The target was a dTTP/UTP pyrophosphatase from Gammaproteobacteria. The site consisted of one face of a helix, mixing charged and nonpolar side chains, and a neighbouring acidic loop.

Target sequence: MQPIILASASPRRAELLRQLGLSFTTMALDIDETPGQGEAPADYVTRLAREKAVAGYELAGEAEALVLGSDTSVVLDDRILGKPHSREAAVAMLQDLSGRRHQVMTGVALAGAGICRVRLSVTEVSFRVLAPGEIQAYCDTGEPMDKAGGYGIQGKGGAFVRQIQGSYSAVVGLPLDITAELLADAGVPVWKYWIS

Starting minibinder, 86 residues: MEEIRKELREVGKKSKKLSEEEFRRQIKAILLKYGFEVVYEDEGGEGEEESEDEDAKELYFIIYIYRALRGKREKKKFRVRRLRRQ

Backbone model:
Amino acid sequence: MQPIILASASPRRAELLRQLGLSFTTMALDIDETPGQGEAPADYVTRLAREKAVAGYELAGEAEALVLGSDTSVVLDDRILGKPHSREAAVAMLQDLSGRRHQVMTGVALAGAGICRVRLSVTEVSFRVLAPGEIQAYCDTGEPMDKAGGYGIQGKGGAFVRQIQGSYSAVVGLPLDITAELLADAGVPVWKYWIS
Amino acid sequence: MEEIRKELREVGKKSKKLSEEEFRRQIKAILLKYGFEVVYEDEGGEGEEESEDEDAKELYFIIYIYRALRGKREKKKFRVRRLRRQ
Repeated sequence: MQPIILASASPRRAELLRQLGLSFTTMALDIDETPGQGEAPADYVTRLAREKAVAGYELAGEAEALVLGSDTSVVLDDRILGKPHSREAAVAMLQDLSGRRHQVMTGVALAGAGICRVRLSVTEVSFRVLAPGEIQAYCDTGEPMDKAGGYGIQGKGGAFVRQIQGSYSAVVGLPLDITAELLADAGVPVWKYWIS
Repeated sequence: MEEIRKELREVGKKSKKLSEEEFRRQIKAILLKYGFEVVYEDEGGEGEEESEDEDAKELYFIIYIYRALRGKREKKKFRVRRLRRQ
């Protein structure tokens, strides 16, 4: 099997990729994540996914390696909601998301020798109406502070989600359906490694 | 191109620890060694030339990527071109 590298420091992305049953290594990258002026959210996440994958491939220096890069954004009204800078910002974000639909956009890129493929996953997430007391309590947990959009679907914030249309794994941080397709197209059909 | 990639990779591995001046100096020295020039917009020069050289385009992208690994530092545009000296 070709060496597989996940160009991400995210424990959640590593856990998701491990669910596919592959052996891989990780490479932590600290790339400039500043959005371009006027850059649409979809373009932003696909660009970052591509940059991370290519940076990982170039730094690895292994011609046979396949490198996965990914980036995820929470988007409300075509605006990217980043990580809250304060408890008050987290409260405001959750008030804005309450009772509404928003999008979670995840870009996934695969880089290798003569390969650079980028895919986009767009998932719609609907929140139920949130009571003010529960927003305050959730923010007091600290869970929002390292999460885009101020919430985590796998944590206590999962209690806010009424419905999703799309990929649950994409909302977590790595769309497994697209990842499996990218790998298969590059000669690594993941299911072949499930059979012992 | 594999030799250039190798030398650029060594700069890339330490790019976050380099000042912008040091990063530019090292990148320019490597590219000049292999017959290429890197010009940044704030270093001025009359006459804009667009590269159609596939190697120059590839080197541009590699340098762009390694520069992005330096975080929110320098944002000046640059270009790469092959030197055509007599």

All structures and binding effects described here were inferred by computation, not observed in experiments. Each mutant was compared with the parent, meaning the best design at that point. Residues belong to the binder unless labelled as the target's.

## Mutant 1: I62K/K75N

I62 in helix 3 rested against target E58, and loop residue K75 formed a salt bridge with target D32. The substitutions were predicted to be very harmful. No reliable complex emerged, so either lost contact could have been responsible.

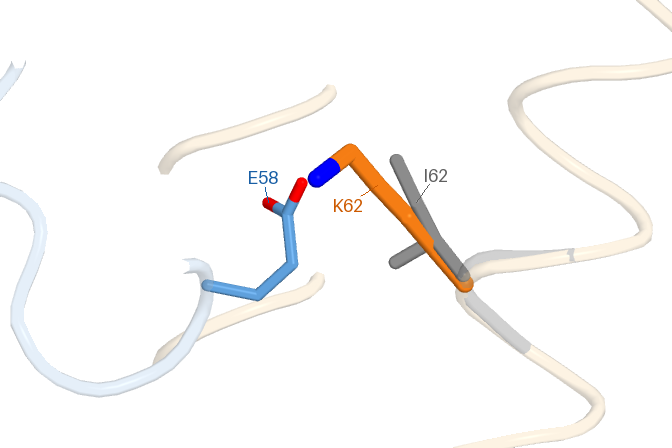
I62K superimposed on the parent's pose near target E58, with the old side chain gray, the new one orange and target residues blue. Throughout, dashed lines are the polar contacts of just the one model drawn; some don't hold up in repeat predictions, and the text doesn't count them.

## Mutant 2: G12S/K72R

G12 in helix 1 grazed target L59, while loop residue K72 brushed target D32 and T34. This mutant ranked far worse and could not be placed with confidence. Such faint original contacts did not explain the drop.

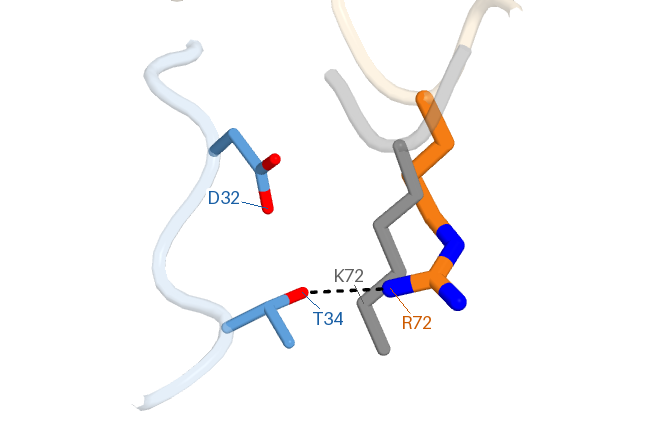
K72R beside target D32 and T34.

## Mutant 3: K13L/A68V

K13 in helix 1 just reached target L59. A68 in helix 3 sat against target I31 and shared a backbone-to-backbone hydrogen bond with target D32. The pair was predicted to impair binding severely, leaving the pose uncertain. With the backbones so close, a branched valine may not have fitted.

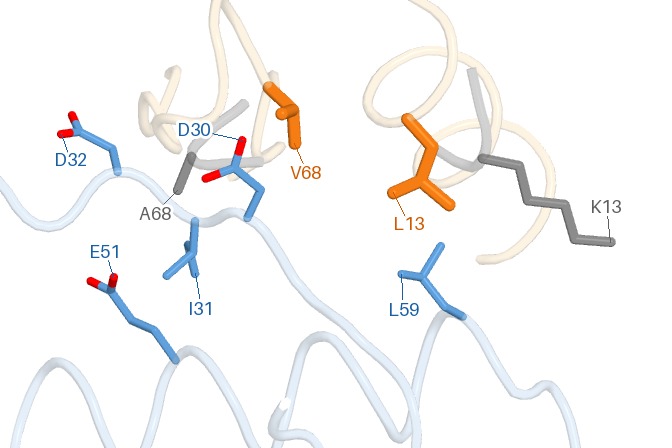
A68V and K13L overlaid on the parent's pose, with target I31, D32 and L59.

## Mutant 4: K13N/K16R

In helix 1, K13 skimmed target L59 and K16 made a salt bridge with target D30. Replacing both was predicted to be highly damaging. Arginine kept the positive charge, and without a dependable pose the cause remained unclear.

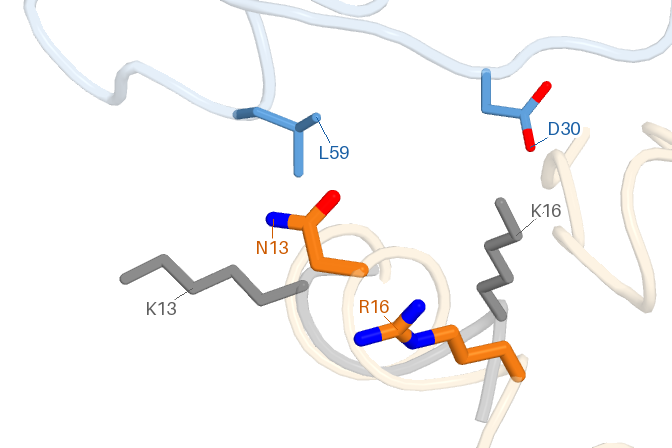
K16R and K13N on the parent's pose, near target D30 and L59.

## Mutant 5: K13Q/F61W

K13 had only its marginal contact with target L59, whereas F61 in helix 3 lay against target R50 and V54. The mutant ranked worse, with no trustworthy binding mode. Tryptophan may have been too bulky, although K13Q could also have contributed.

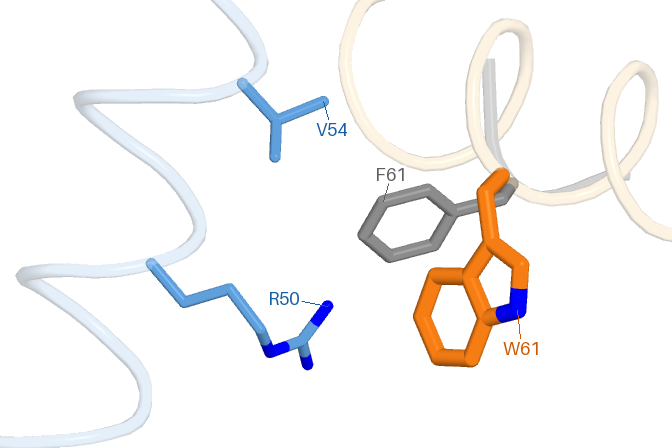
F61W with target R50 and V54.

## Mutant 6: L69H/K72R

L69 in helix 3 nestled among target L29, I31 and L59, and K72 lightly touched target D32 and T34. Together the substitutions were predicted to diminish binding sharply. The pose was unresolved, but polar histidine plausibly suited this greasy patch poorly. K72R, shared with mutant 2, was also a suspect.

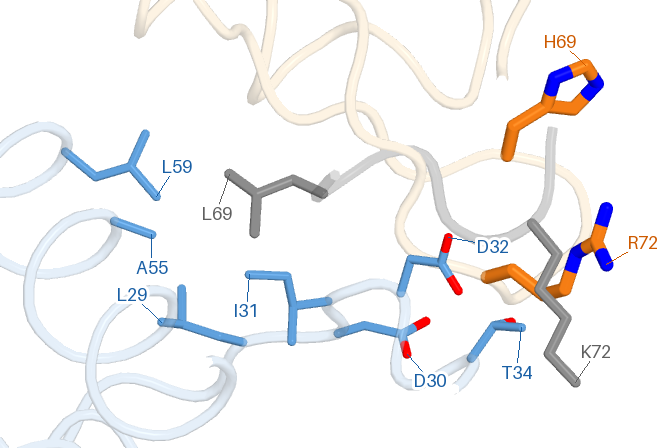
L69H and K72R overlaid on the parent's pose, with target L29, I31, D32, T34 and L59.

## Mutant 7: I62R/G71K

I62 leaned on target E58, and loop residue G71 scarcely reached target D30 and D32. This combination ranked far worse and gave no reliable complex. As in mutant 1, a positive charge at position 62 accompanied a large drop, hinting that nonpolar packing mattered there despite the nearby acid.

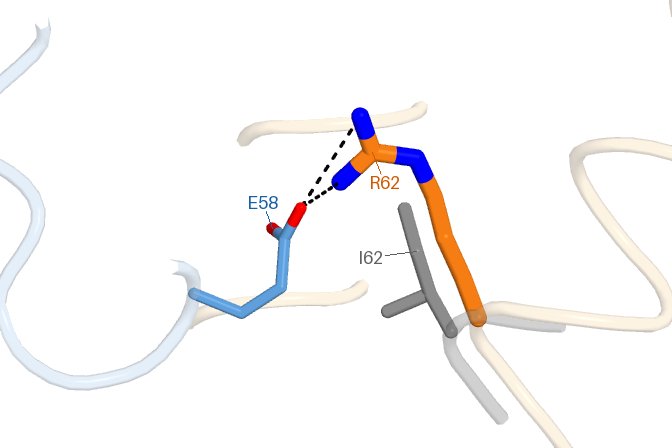
I62R next to target E58.

## Mutant 8: A68R/K72A

A68 met target I31 and the backbone of target D32, while K72 skirted target D32 and T34. The predicted effect was very harmful, and the binder's placement was uncertain. Arginine, like valine earlier, may have crowded the close approach at position 68.

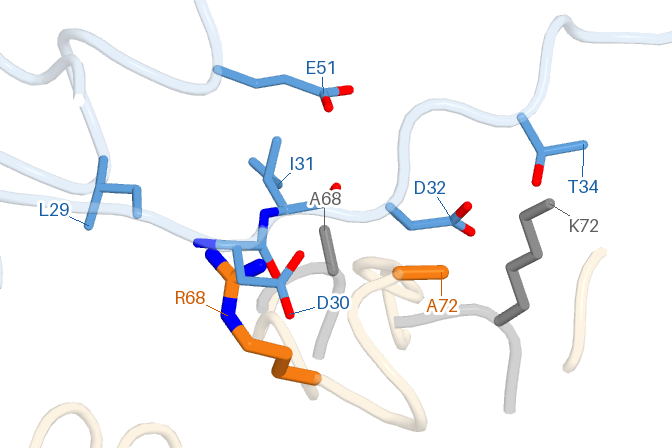
A68R and K72A on the parent's pose, beside target I31, D32 and T34.

## Mutant 9: I65K/L69Y

I65 in helix 3 contacted target E51 and A55, one turn from L69 on target L29, I31 and L59. Binding was predicted to be greatly impaired. No convincing pose was found, perhaps because a charge and a large ring disrupted the interface's nonpolar centre.

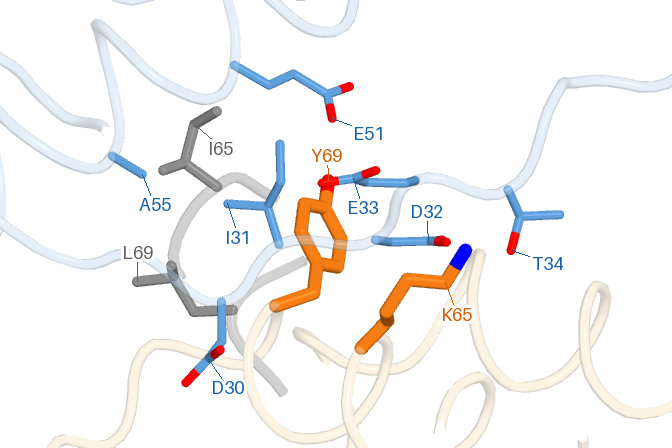
L69Y and I65K with target I31, E51 and A55.

## Mutant 10: F61Y/G71K

F61 covered target R50 and V54, and G71 hardly touched target D30 and D32. These substitutions were predicted to boost binding strongly, and the mutant became the parent.

Y61 kept both ring contacts and K71 gained a salt bridge with target D30, although L69 lost contact with target L29. The charge pair may have helped, as may a hydroxyl in polar surroundings, but neither was tested alone. Since G71K also appeared in mutant 7, I62R looked the likelier problem there.

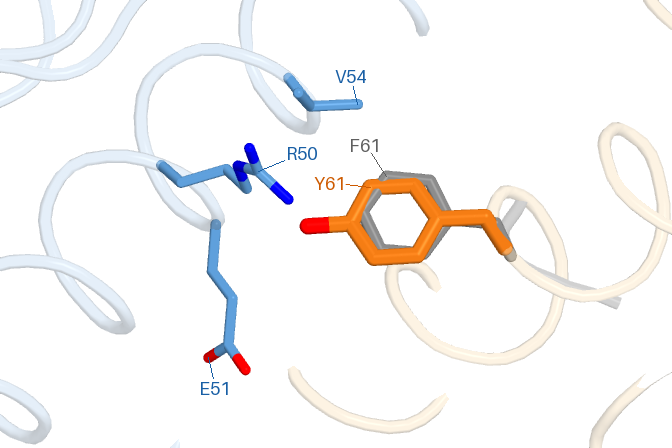
F61Y beside target R50, E51 and V54.

## Mutant 11: Y66L/A68Y

Y66 in helix 3 lay across target E58 and L59, and A68 adjoined target I31 and D32. Against the new parent, the mutant ranked far worse. The binder adopted a different pose, with L66 against target G114 and Y68 touching target E58 and hydrogen bonding to its backbone. A tyrosine at position 68 probably could not fit the original arrangement.

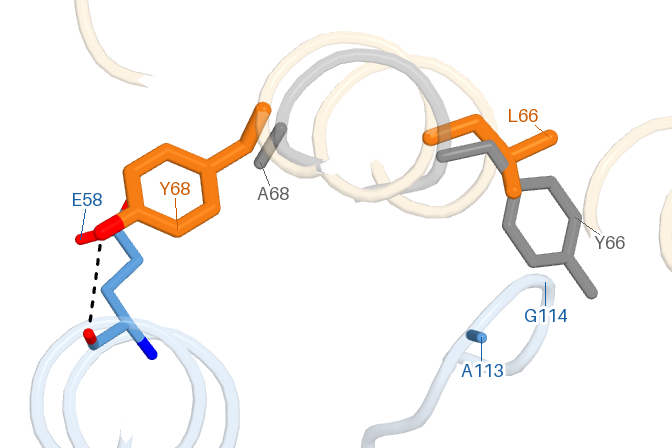
A68Y and Y66L with target E58, A113 and G114, the parent superimposed on the new pose.

## Mutant 12: Y61F/R67Y

Y61 rested on target R50 and V54, while R67 in helix 3 had no lasting target contact. The pair was predicted to diminish binding. F61 kept the same partners, and Y67 found none. R9 gained packing against target E58, but Y64 lost its packing with target E51, as did Y66 with target E58 and L59. The Y61 hydroxyl may have helped seat the helix.

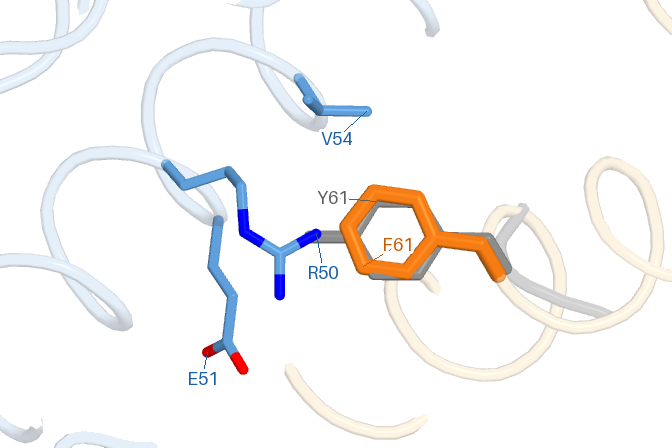
Y61F near target R50, E51 and V54.

## Mutant 13: Y66Q/L69E

Both Y66 and L69 contacted target L59, with Y66 also meeting target E58. Making them polar was predicted to be severely damaging, and no dependable pose remained. The likely costs were lost nonpolar cover for target L59 and a negative charge facing an already acidic site.

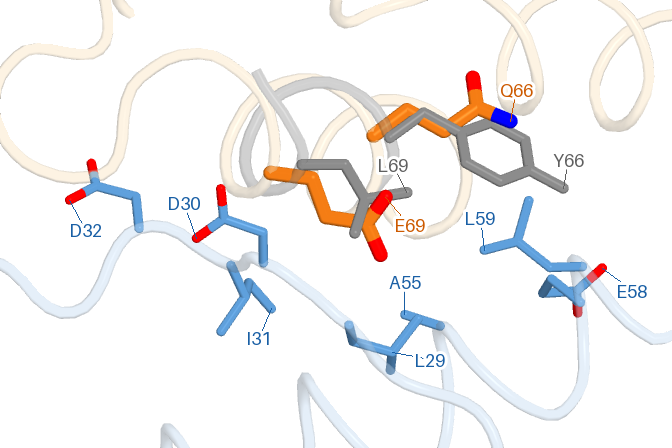
L69E and Y66Q overlaid on the parent's pose, with target I31, E58 and L59.

## Mutant 14: G12A/R67Y

G12 brushed target L59, and R67 had no stable partner on the target. This mutant ranked better, so both substitutions were carried forward. The contacts did not explain the gain, as A12 still only grazed target L59 and Y67 made no steady contact. Alanine favours helices more than glycine does, so it may have stabilised helix 1, though its effect was not isolated.

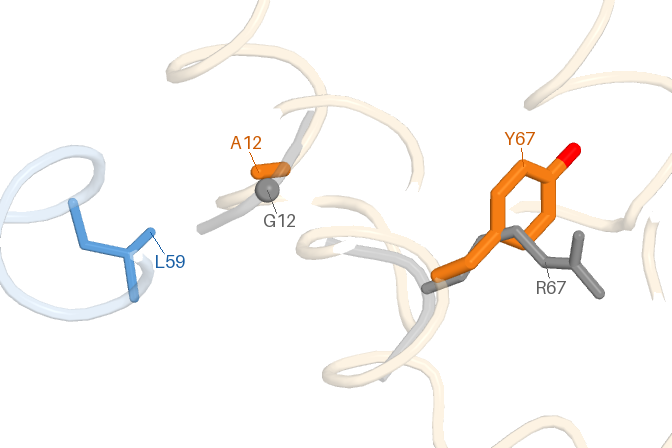
G12A and R67Y, shown with target L59.

## Mutant 15: R5N/K71R

R5 in helix 1 formed a salt bridge with target E58, and K71 lay against target D30 in another. The changes were predicted to be very harmful. N5 hardly reached target E58, and R71 had no persistent contact despite keeping its charge. Losing one or both bridges probably drove the drop.

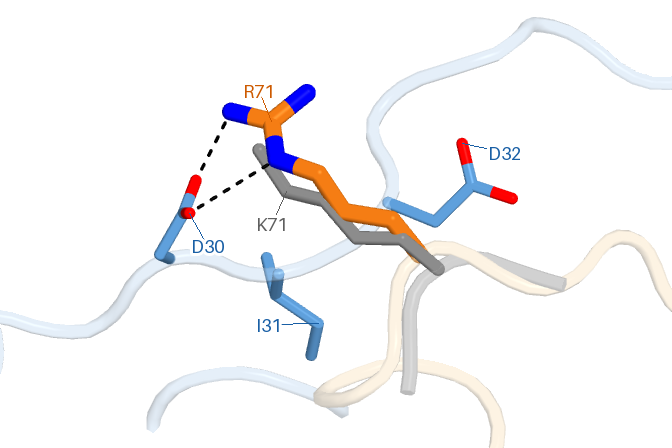
K71R with target D30, I31 and D32.

## Mutant 16: R9F/Y64H

R9 in helix 1 hydrogen bonded to the backbone of target E58 and contacted target E58, L59 and G61. Y64 in helix 3 touched target E51 and hydrogen bonded to it. The mutant ranked far worse and could not be positioned reliably. Phenylalanine's side chain cannot donate a hydrogen bond, and histidine may have been too short to replace tyrosine.

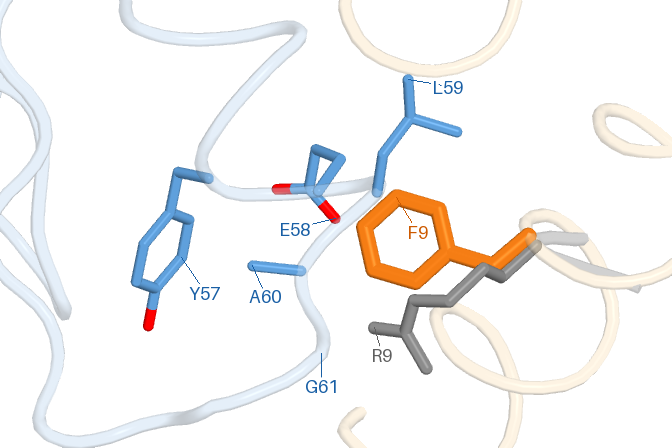
R9F on the parent's pose, near target E58, L59 and G61.

## Mutant 17: K16N/L69M

K16 paired with target D30, while L69 sat against target I31 and L59. The substitutions were predicted to be tolerated, ranking about level with the parent, which was retained. Flexible, nonpolar M69 preserved both contacts. N16 had no steady partner, K71 also let go of target D30, and Y66 lost its packing with target E58. The bridges to target D30 therefore seemed dispensable, unless methionine compensated for them.

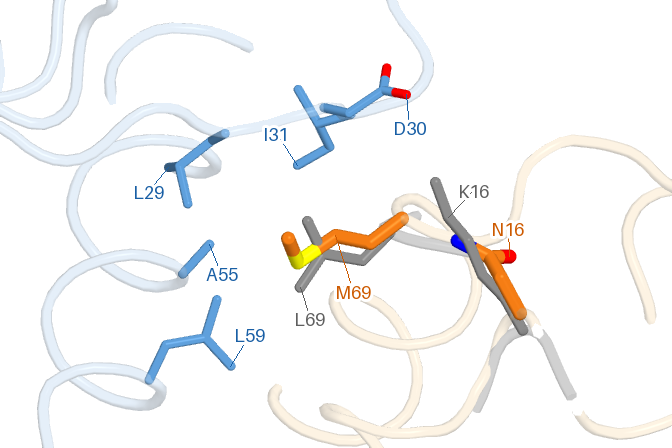
L69M and K16N with target D30, I31 and L59.

## Mutant 18: Y61F/L69I

Y61 contacted target R50 and V54, and L69 spanned target I31 and L59. The pair was predicted to impair binding greatly. F61 retained only target V54, and I69 traded target I31 for target A55. A68 also lost target I31, and Y66 lost target L59. Isoleucine's branching near the backbone, the missing hydroxyl, or both may have shifted helix 3.

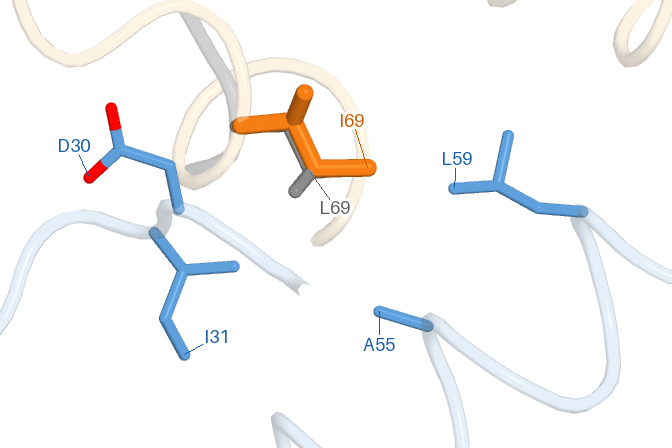
L69I among target D30, I31, A55 and L59.

## The final design and what the target wants

The best design was mutant 14, which carried G12A/F61Y/R67Y/G71K relative to the start. It ranked far better than the starting binder, and its interface was predicted with confidence.

Final sequence: MEEIRKELREVAKKSKKLSEEEFRRQIKAILLKYGFEVVYEDEGGEGEEESEDEDAKELYYIIYIYYALRKKREKKKFRVRRLRRQ

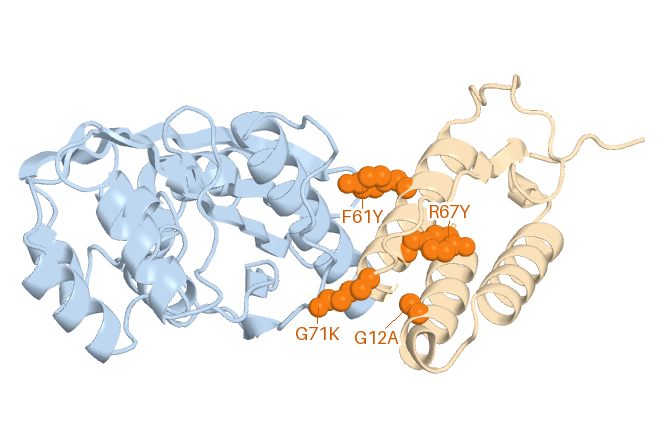
The final complex, with the target pale blue, the binder pale orange and side chains that differ from the start as orange spheres.

Because substitutions came in pairs, the preferences of single positions are inferences. The predictions favoured a nonpolar centre on helix 3: I62 against target E58, I65 against target E51 and A55, and leucine or possibly methionine at position 69 against target I31 and L59. They favoured a small alanine at position 68, where the backbone bonded to target D32. Tyrosines bordered this centre, with Y61 on target R50 and V54, Y64 on target E51, and Y66 on target E58 and L59.

At the rim, the predictions favoured long, basic R5 and R9 around target E58, while the K16 and K71 bridges to target D30 looked less essential. A12 and Y67 were favoured together without adding contacts. The changes to avoid, by these predictions, were extra bulk at position 68, charged or polar replacements in the nonpolar centre, and loss of the Y61 hydroxyl or the arginines that engaged target E58.